Interviewer: A tryptophan on a strand of the target lies against two of the binder's helices. The target is a DUF317 domain-containing protein from Streptomyces, and the binder is a 90-residue miniprotein.

Target: MTVWWPLPKGLDAVLLPAGEWWDAVRVPAYLGEGVLTRLGSASGAVIRDPYGSRLYWLVEPESAQGWSFCEFAAVQVLGEASWVTVPPSSRLHPPGPHWAVPCTPAGSLTPTAALHAALHATITQNLGPRPRPAPPQQAAPSQTAPTQAAPSQERG

Starting binder: HLSLEEIPQIQVDAMNKGRIPVDLQLEVLRILKKEAKNLKPEHREKALKVLDDAIKAAEEVKKAGEPYVEIGDKFQDIINVPALIAKEKQ

Predicted complex (target, then binder):
């Protein structure tokens, strides 16, 4: 299978820079498994890292930068200043990083708005409609941040 | 002696194996800490905290006589430090 970015084809994972072909959205697995279910066939490629208990969605670069979720959700957007451990295309199972949703010829990326909506719904279902410790955040890309020293939707 | 340029391959090898020799991890972390002191102020404090926490954890593994550090939930944060260093050197 051929994709438009350097998907590893050997036996080992490699480090690839986020920000070049895609950004990665890192989600704790207990939330991320619910996001997979809600997205179904709308999901693009997803990396599962069993060491960190994280799922990573590949999205269009810069498209998730304005996201704000409560800090307990621990959602992180990995962009230009991050490297991501990318498993080889043949790695579909543990141990180590593997594809929870493999890349396809049709695409590797998840539509960012669909991912945001699935994350929001999953977080609300798991943590409640009013997460207690964090102040309200911008929910959509074009919104501006409040002035508070708020939440963990940081990028590394 | 390790160079900064060798660290990415060491880190991916650790991810492929699920563990890294404790002394190698400490050497990697010390090199990264030296370089992280030169990061822009907006990134420096967070990077140094990640590295200091990782050094403390590896030192506890070494003190316990264990030969390896198991890859855990903080390893991606460690990987992101050399990525940030490389970006700022461009």
């Amino acid at each position: 299978m051929t994709v438009w970015w350097p998907l590893p084809k050997g036996l080992d994972a490699v480090l690839l820079p986020a920000g070049e072909w895609w950004d990665a959205v890192r989600v704790p697995a207990y939330l991320g498994e619910g996001v997979l279910t809600r997205l179904g066939s709308a999901s693009g490629a997803v990396i599962r890292d069993p060491y960190g208990s994280r799922l990573y969605w590949l999205v269009e670069p810069e498209s998730a930068q304005g996201w704000s979720f409560c800090e307990f959700a621990a959602v992180q957007v990995l962009g230009e200043a991050s490297w991501v451990t990318v498993p080889p295309s043949s790695r579909l199972h543990p141990p180590g990083p593997h594809w929870a949703v493999p890349c396809t010829p049709a695409g590797s990326l998840t539509p960012t708005a669909a991912l945001h909506a699935a994350l929001h719904a999953t977080i609300t279902q798991n943590l409640g409609p009013r997460p207690r410790p964090a102040p309200p955040q911008q929910a959509a890309p074009s919104q501006t941040a409040p002035t508070q020293a708020a939440p963990s939707q940081e990028r590394g | 002696h390790l160079s900064l340029e060798e660290i990415p391959q060491i880190q991916v090898d650790a991810m492929n194996k699920g563990r890294i020799p404790v002394d190698l991890q400490l050497e990697v972390l010390r090199i990264l800490k030296k370089e992280a002191k030169n990061l822009k102020p907006e990134h420096r404090e967070k990077a140094l905290k990640v590295l200091d926490d990782a050094i403390k954890a590896a030192e506890e593994v070494k003190k316990a006589g264990e030969p390896y550090v198991e890859i855990g939930d903080k390893f991606q944060d460690i990987i992101n430090v050399p990525a940030l260093i490389a970006k700022e050197k461009q």

What are we judging by?

Designer: Every structure and every change in binding here comes from a model's prediction of the interface, not from measurement. Each mutant is compared with the parent sequence, the best binder so far.

Interviewer: What does tyrosine in place of the binder's Asn16 do?

Designer: It is predicted to bind far more tightly and becomes the parent sequence. On helix 1, asparagine hydrogen-bonds to the backbone of target Ala13. The longer aromatic side chain reaches target Arg91, Gly96 and Pro97, bonding to the proline's backbone instead. Binder Asp73 also gains a salt bridge with target Arg54, so the benefit may not be purely local.

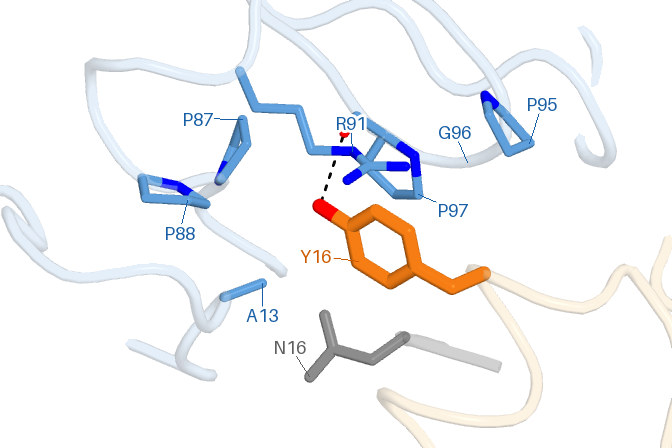
Tyrosine in place of Asn16 near target Ala13, Arg91 and Pro97, with the old side chain gray, the new one orange and target residues blue. The close-ups each come from a single predicted structure, whose polar contacts are dashed; the description keeps to bonds found in a majority of the models.

Interviewer: And asparagine in place of Tyr16, serine in place of Gly72 and glycine in place of Asp73?

Designer: That is expected to be a much weaker binder. The ring's contacts with target Gly96 and Pro97 go, as does the loop's salt bridge to target Arg54, while Ser72 only grazes the target. The blame can't be divided.

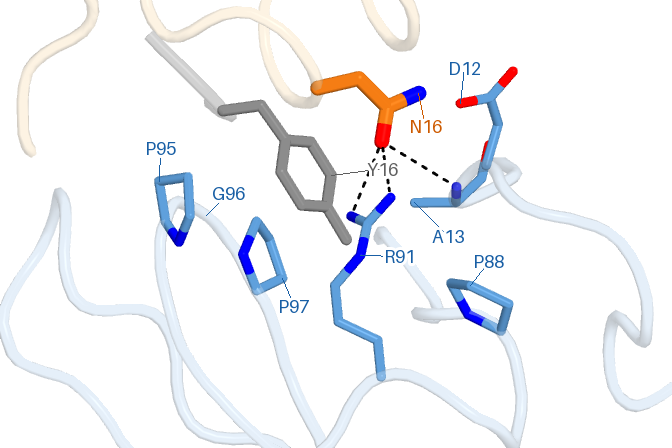
Asparagine in place of Tyr16, near target Asp12, Ala13 and Pro97.

Interviewer: Glutamate in place of Met15, threonine in place of Ile71 and proline in place of Leu84?

Designer: They are predicted to destabilize the complex greatly, and the binder sits differently. Hydrophobic contacts with target Thr85, Pro97, Tyr51 and Ala81 are lost at these positions. Proline may also distort helix 4.

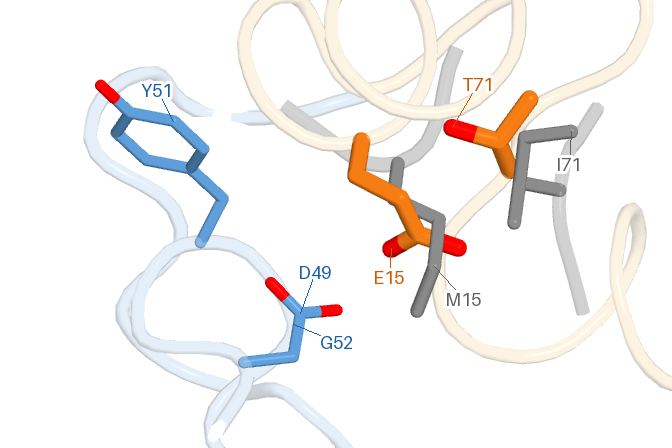
Glutamate in place of Met15 and threonine in place of Ile71 near target Tyr51 and Gly52, with the old binder laid onto the new pose.

Interviewer: What about serine in place of Lys74?

Designer: The mutant is predicted to bind much more weakly. Neither side chain, on helix 4, touches the target consistently, so the contacts offer no explanation.

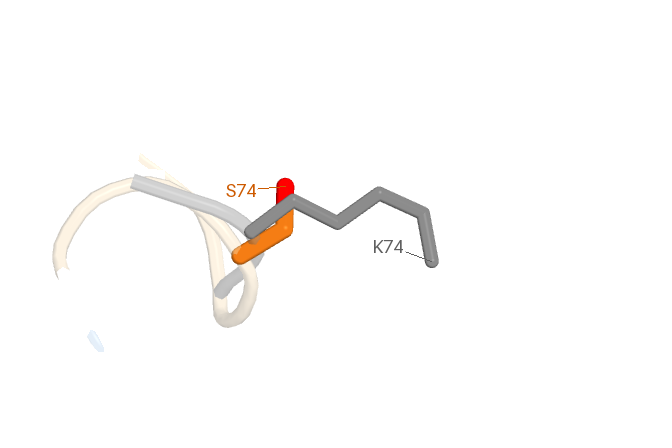
Serine in place of Lys74, with no target residue close enough to draw.

Interviewer: Glutamine in place of Asn80, methionine in place of Leu84 and glutamate in place of Lys87?

Designer: A far weaker binder is expected. Gln80 keeps the hydrogen bond to the backbone of target Trp83, but Met84 leaves target Ala81. Glu87 gives up the salt bridge to target Glu80 and might repel it. Binder Asp73 loses its salt bridge too.

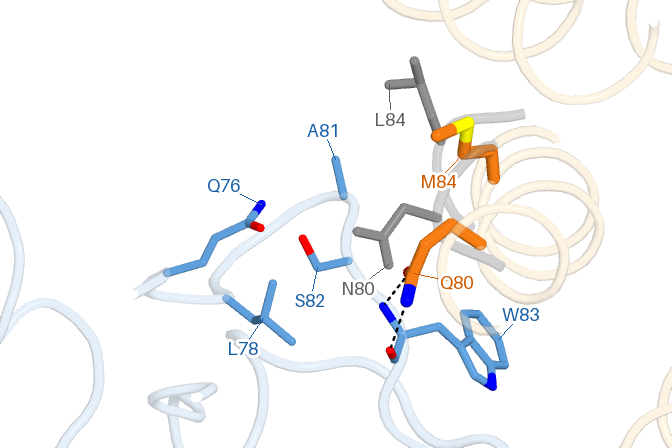
Glutamine in place of Asn80 and methionine in place of Leu84, near target Ala81, Ser82 and Trp83.

Interviewer: Lysine in place of Pro8, alanine in place of Val12 and asparagine in place of Tyr16?

Designer: This combination is predicted to bind more tightly and takes over as the parent sequence. Proline touched only target Trp83, while lysine's long chain also lies against target Leu15. Ala12 still meets that leucine, and Asn16 regains the backbone bond to target Ala13. Helix 1 may sit more comfortably, though no single replacement can take the credit. Evidently the tyrosine is dispensable in this setting.

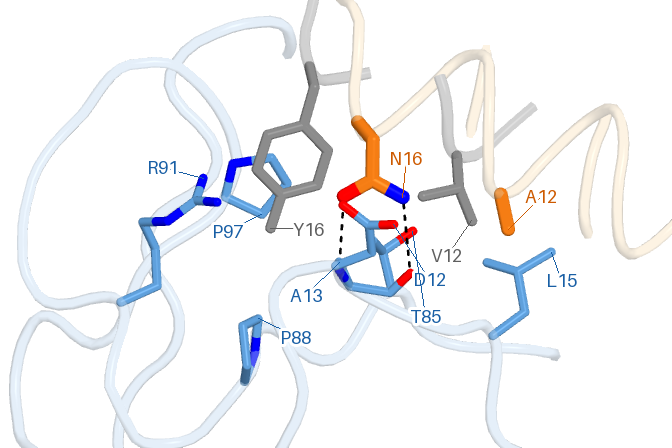
Asparagine in place of Tyr16 and alanine in place of Val12, near target Asp12, Ala13 and Leu15.

Interviewer: Valine in place of Ala86?

Designer: Predicted binding is about the same, so the parent sequence stays. Valine rests against target Trp83, which alanine only brushes, but more contact with that ring brings no evident gain.

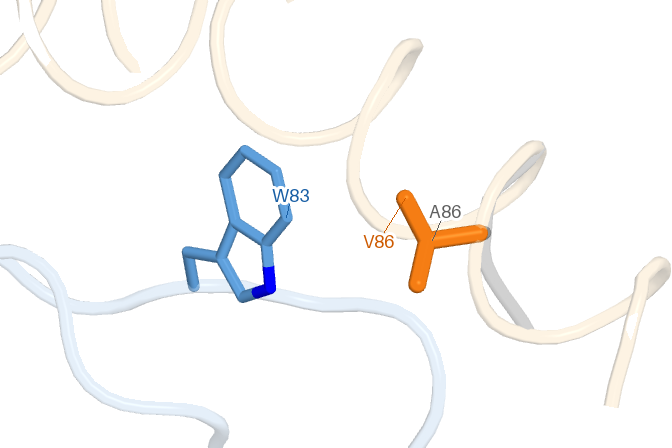
Valine in place of Ala86, beside target Trp83.

Interviewer: Phenylalanine in place of Gly18?

Designer: That is predicted to destabilize the complex substantially. The ring finds target Tyr51, Pro95 and Gly96, but binder Ile71 loses that tyrosine and binder Asp73 loses its salt bridge. Bulk in this loop may displace more useful contacts.

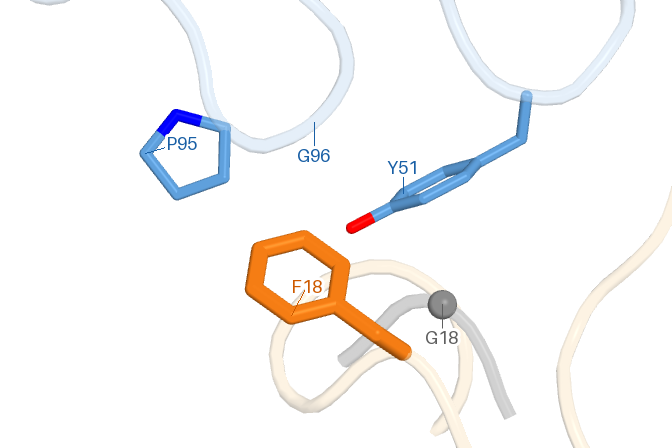
Phenylalanine in place of Gly18, near target Tyr51, Pro95 and Gly96.

Interviewer: Tryptophan in place of Asn80?

Designer: It is expected to be a much weaker binder, and the model cannot place it with confidence. Asparagine fits against target Ser82, where there is probably too little room for an indole.

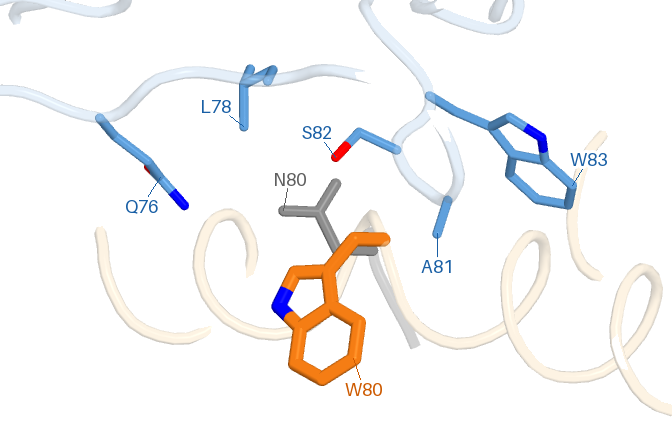
Tryptophan in place of Asn80, laid onto the earlier pose near target Ser82 and Trp83.

Interviewer: Arginine in place of Leu84?

Designer: Predicted affinity hardly moves. Both side chains lean on target Ala81, suggesting that arginine's hydrocarbon stem can stand in for leucine.

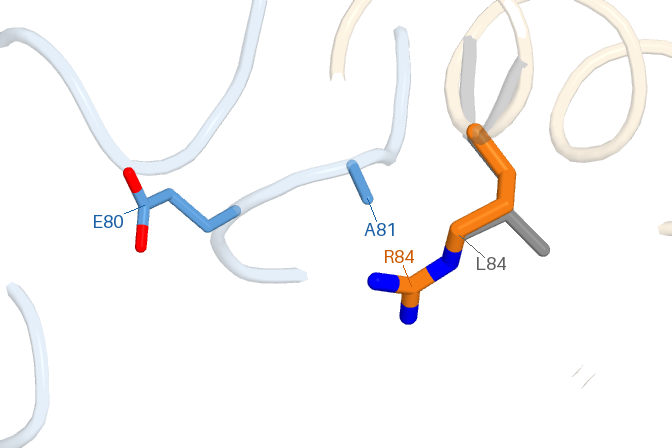
Arginine in place of Leu84, near target Glu80 and Ala81.

Interviewer: Proline in place of Ile71, histidine in place of Asn80 and isoleucine in place of Leu84?

Designer: Together they are predicted to bind far more weakly. Pro71 and His80 keep their partners, target Tyr51 and Ser82, but Ile84 scarcely reaches target Ala81, and binder Asp73 loses its hold on target Arg26 and Gly52. The result fits a dislike of larger residues at position 80 without proving it.

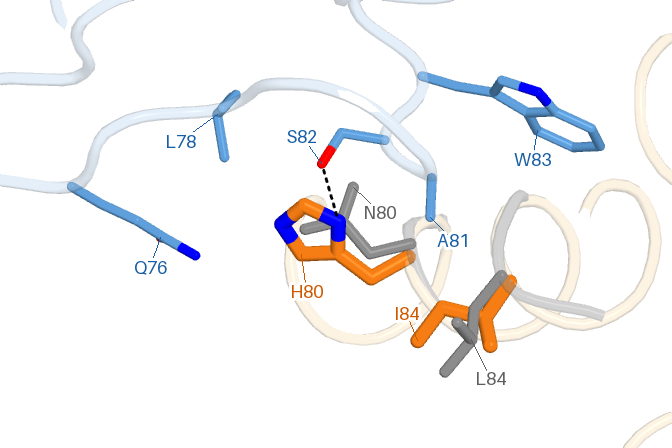
Histidine in place of Asn80 and isoleucine in place of Leu84, near target Ala81 and Ser82.

Interviewer: Asparagine in place of Lys8?

Designer: The complex is predicted to be about as stable. Asparagine still touches target Trp83 and trades packing against target Leu15 for a hydrogen bond to its backbone. The positive charge seems unnecessary.

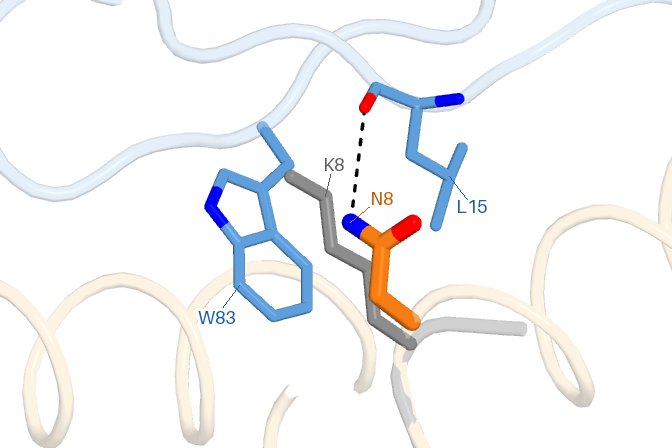
Asparagine in place of Lys8, near target Leu15 and Trp83.

Interviewer: Lysine in place of Ala83?

Designer: No real change in binding is expected. Lysine keeps target Ser82 and Trp83, adds Pro17 and Ala81, and bonds to the backbone of target Glu80. The binder's Leu84 and Lys87 lose that alanine, perhaps cancelling the gain.

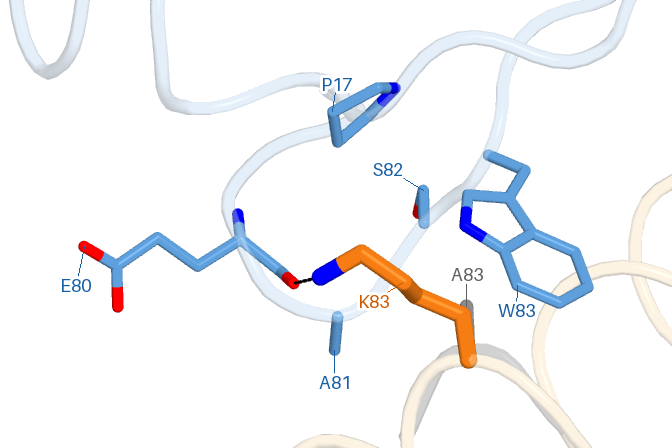
Lysine in place of Ala83, near target Pro17, Glu80 and Trp83.

Interviewer: Tryptophan in place of Gln11?

Designer: It is predicted to bind about as well. Glutamine skims target Leu15 and Trp83, and the big ring merely skims the leucine, so it seems to find no pocket to fill.

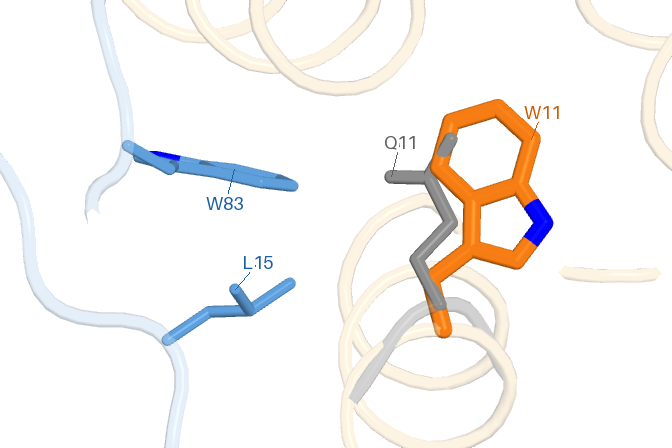
Tryptophan in place of Gln11, near target Leu15 and Trp83.

Interviewer: Lysine in place of Met15, threonine in place of Gly18 and valine in place of Ile71?

Designer: A much weaker binder is expected, with no reliable placement on the target. Methionine rested on target Thr85, and the other two lay by target Tyr51. A charge at position 15 may be costly, as glutamate also hinted, but neither replacement is seen alone.

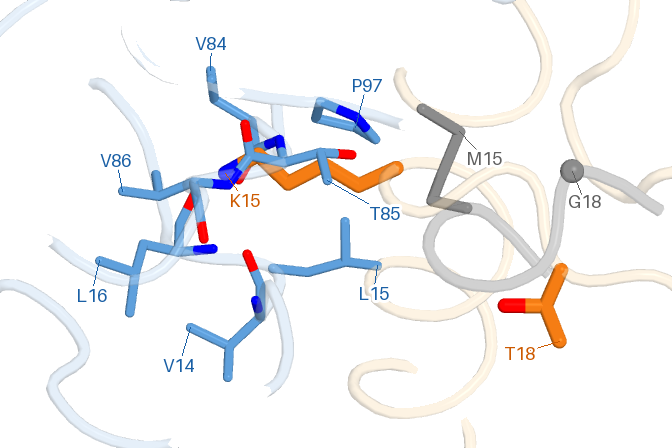
Lysine in place of Met15 and threonine in place of Gly18, laid onto the earlier pose near target Leu15, Thr85 and Pro97.

Interviewer: Alanine in place of Asp73, asparagine in place of Gln76 and alanine in place of Lys87?

Designer: The mutant is predicted to bind more weakly. The salt bridges to target Arg54 and Glu80 disappear. The shorter Asn76 bonds to target Asp49 and Tyr56, but no longer reaches target Arg26, Leu78 or the Trp83 backbone. Any of these losses could contribute.

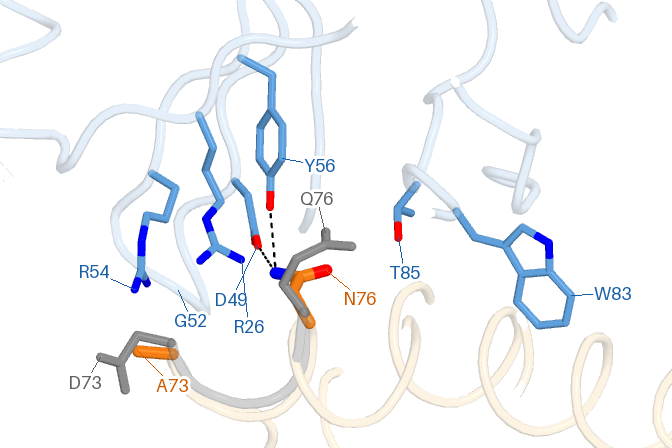
Asparagine in place of Gln76 and alanine in place of Asp73, near target Arg26, Arg54 and Tyr56.

Interviewer: Glutamate in place of Ala83?

Designer: It is predicted to destabilize the complex sharply, despite a new hydrogen bond to target Trp83. Binder Ile79 slips off target Leu15, and the salt bridge from binder Asp73 breaks. Since lysine is tolerated here, the likelier trouble is negative charge near target Glu80 rather than size.

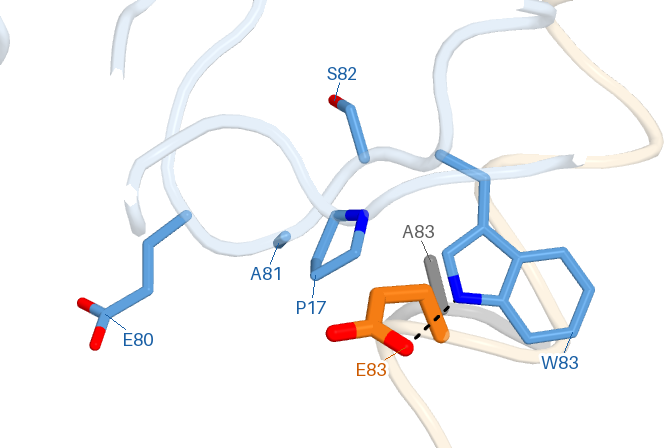
Glutamate in place of Ala83, near target Glu80, Ser82 and Trp83.

Interviewer: Glutamate in place of Lys37, alanine in place of Pro82 and histidine in place of Ala86?

Designer: Predicted binding is essentially unchanged. Position 37, on helix 2, makes no lasting contact either way. Ala82 touches target Trp83 as proline did, and His86 now lies against it too.

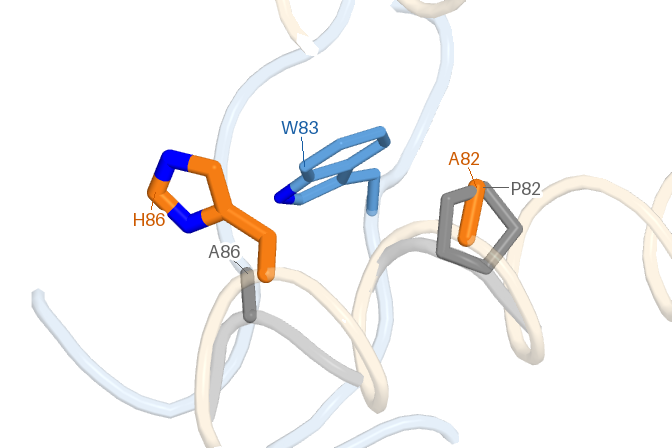
Alanine in place of Pro82 and histidine in place of Ala86, beside target Trp83.

Interviewer: Which design comes out best?

Designer: The one with lysine in place of Pro8 and alanine in place of Val12, its only differences from the start. It is predicted to bind far more tightly than the starting binder, with a confidently modelled interface.

Final binder: HLSLEEIKQIQADAMNKGRIPVDLQLEVLRILKKEAKNLKPEHREKALKVLDDAIKAAEEVKKAGEPYVEIGDKFQDIINVPALIAKEKQ

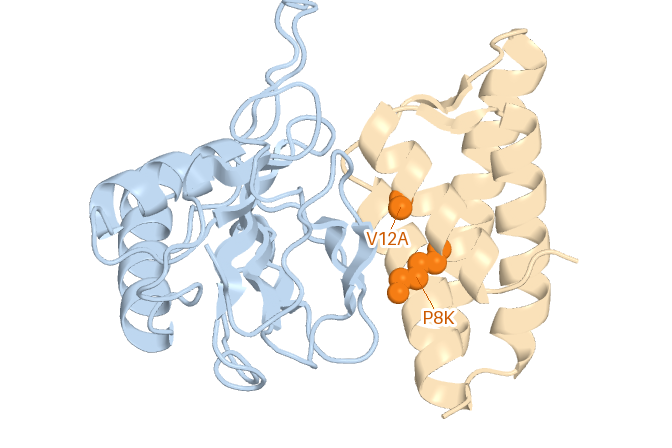
The final complex, with the target pale blue, the binder pale orange and side chains that differ from the start as orange spheres.

Interviewer: So what does this target want?

Designer: The predictions favor covering its Trp83 and Leu15 with the binder's Lys8, Ala12, Ile79, Pro82 and Ala83, although positions 8, 82 and 83 accept some alternatives. Nearby they favor hydrophobic Met15 against target Thr85 and Ile71 against target Tyr51.

Polar contacts complete the modelled interface. Binder Asn16 and Gln76 bond to the target's backbone, with the glutamine also reaching target Tyr56. Acidic Asp73 pairs with target Arg54, and basic Lys87 with target Glu80. Support for several of these comes only from combined replacements.

The predictions argue against bulk at binder positions 18 and 80, glutamate at 83 and, for reasons unclear, serine at 74. Larger side chains at 11 and 86 add nothing apparent, and a new contact seems worth little if it disturbs those already in place.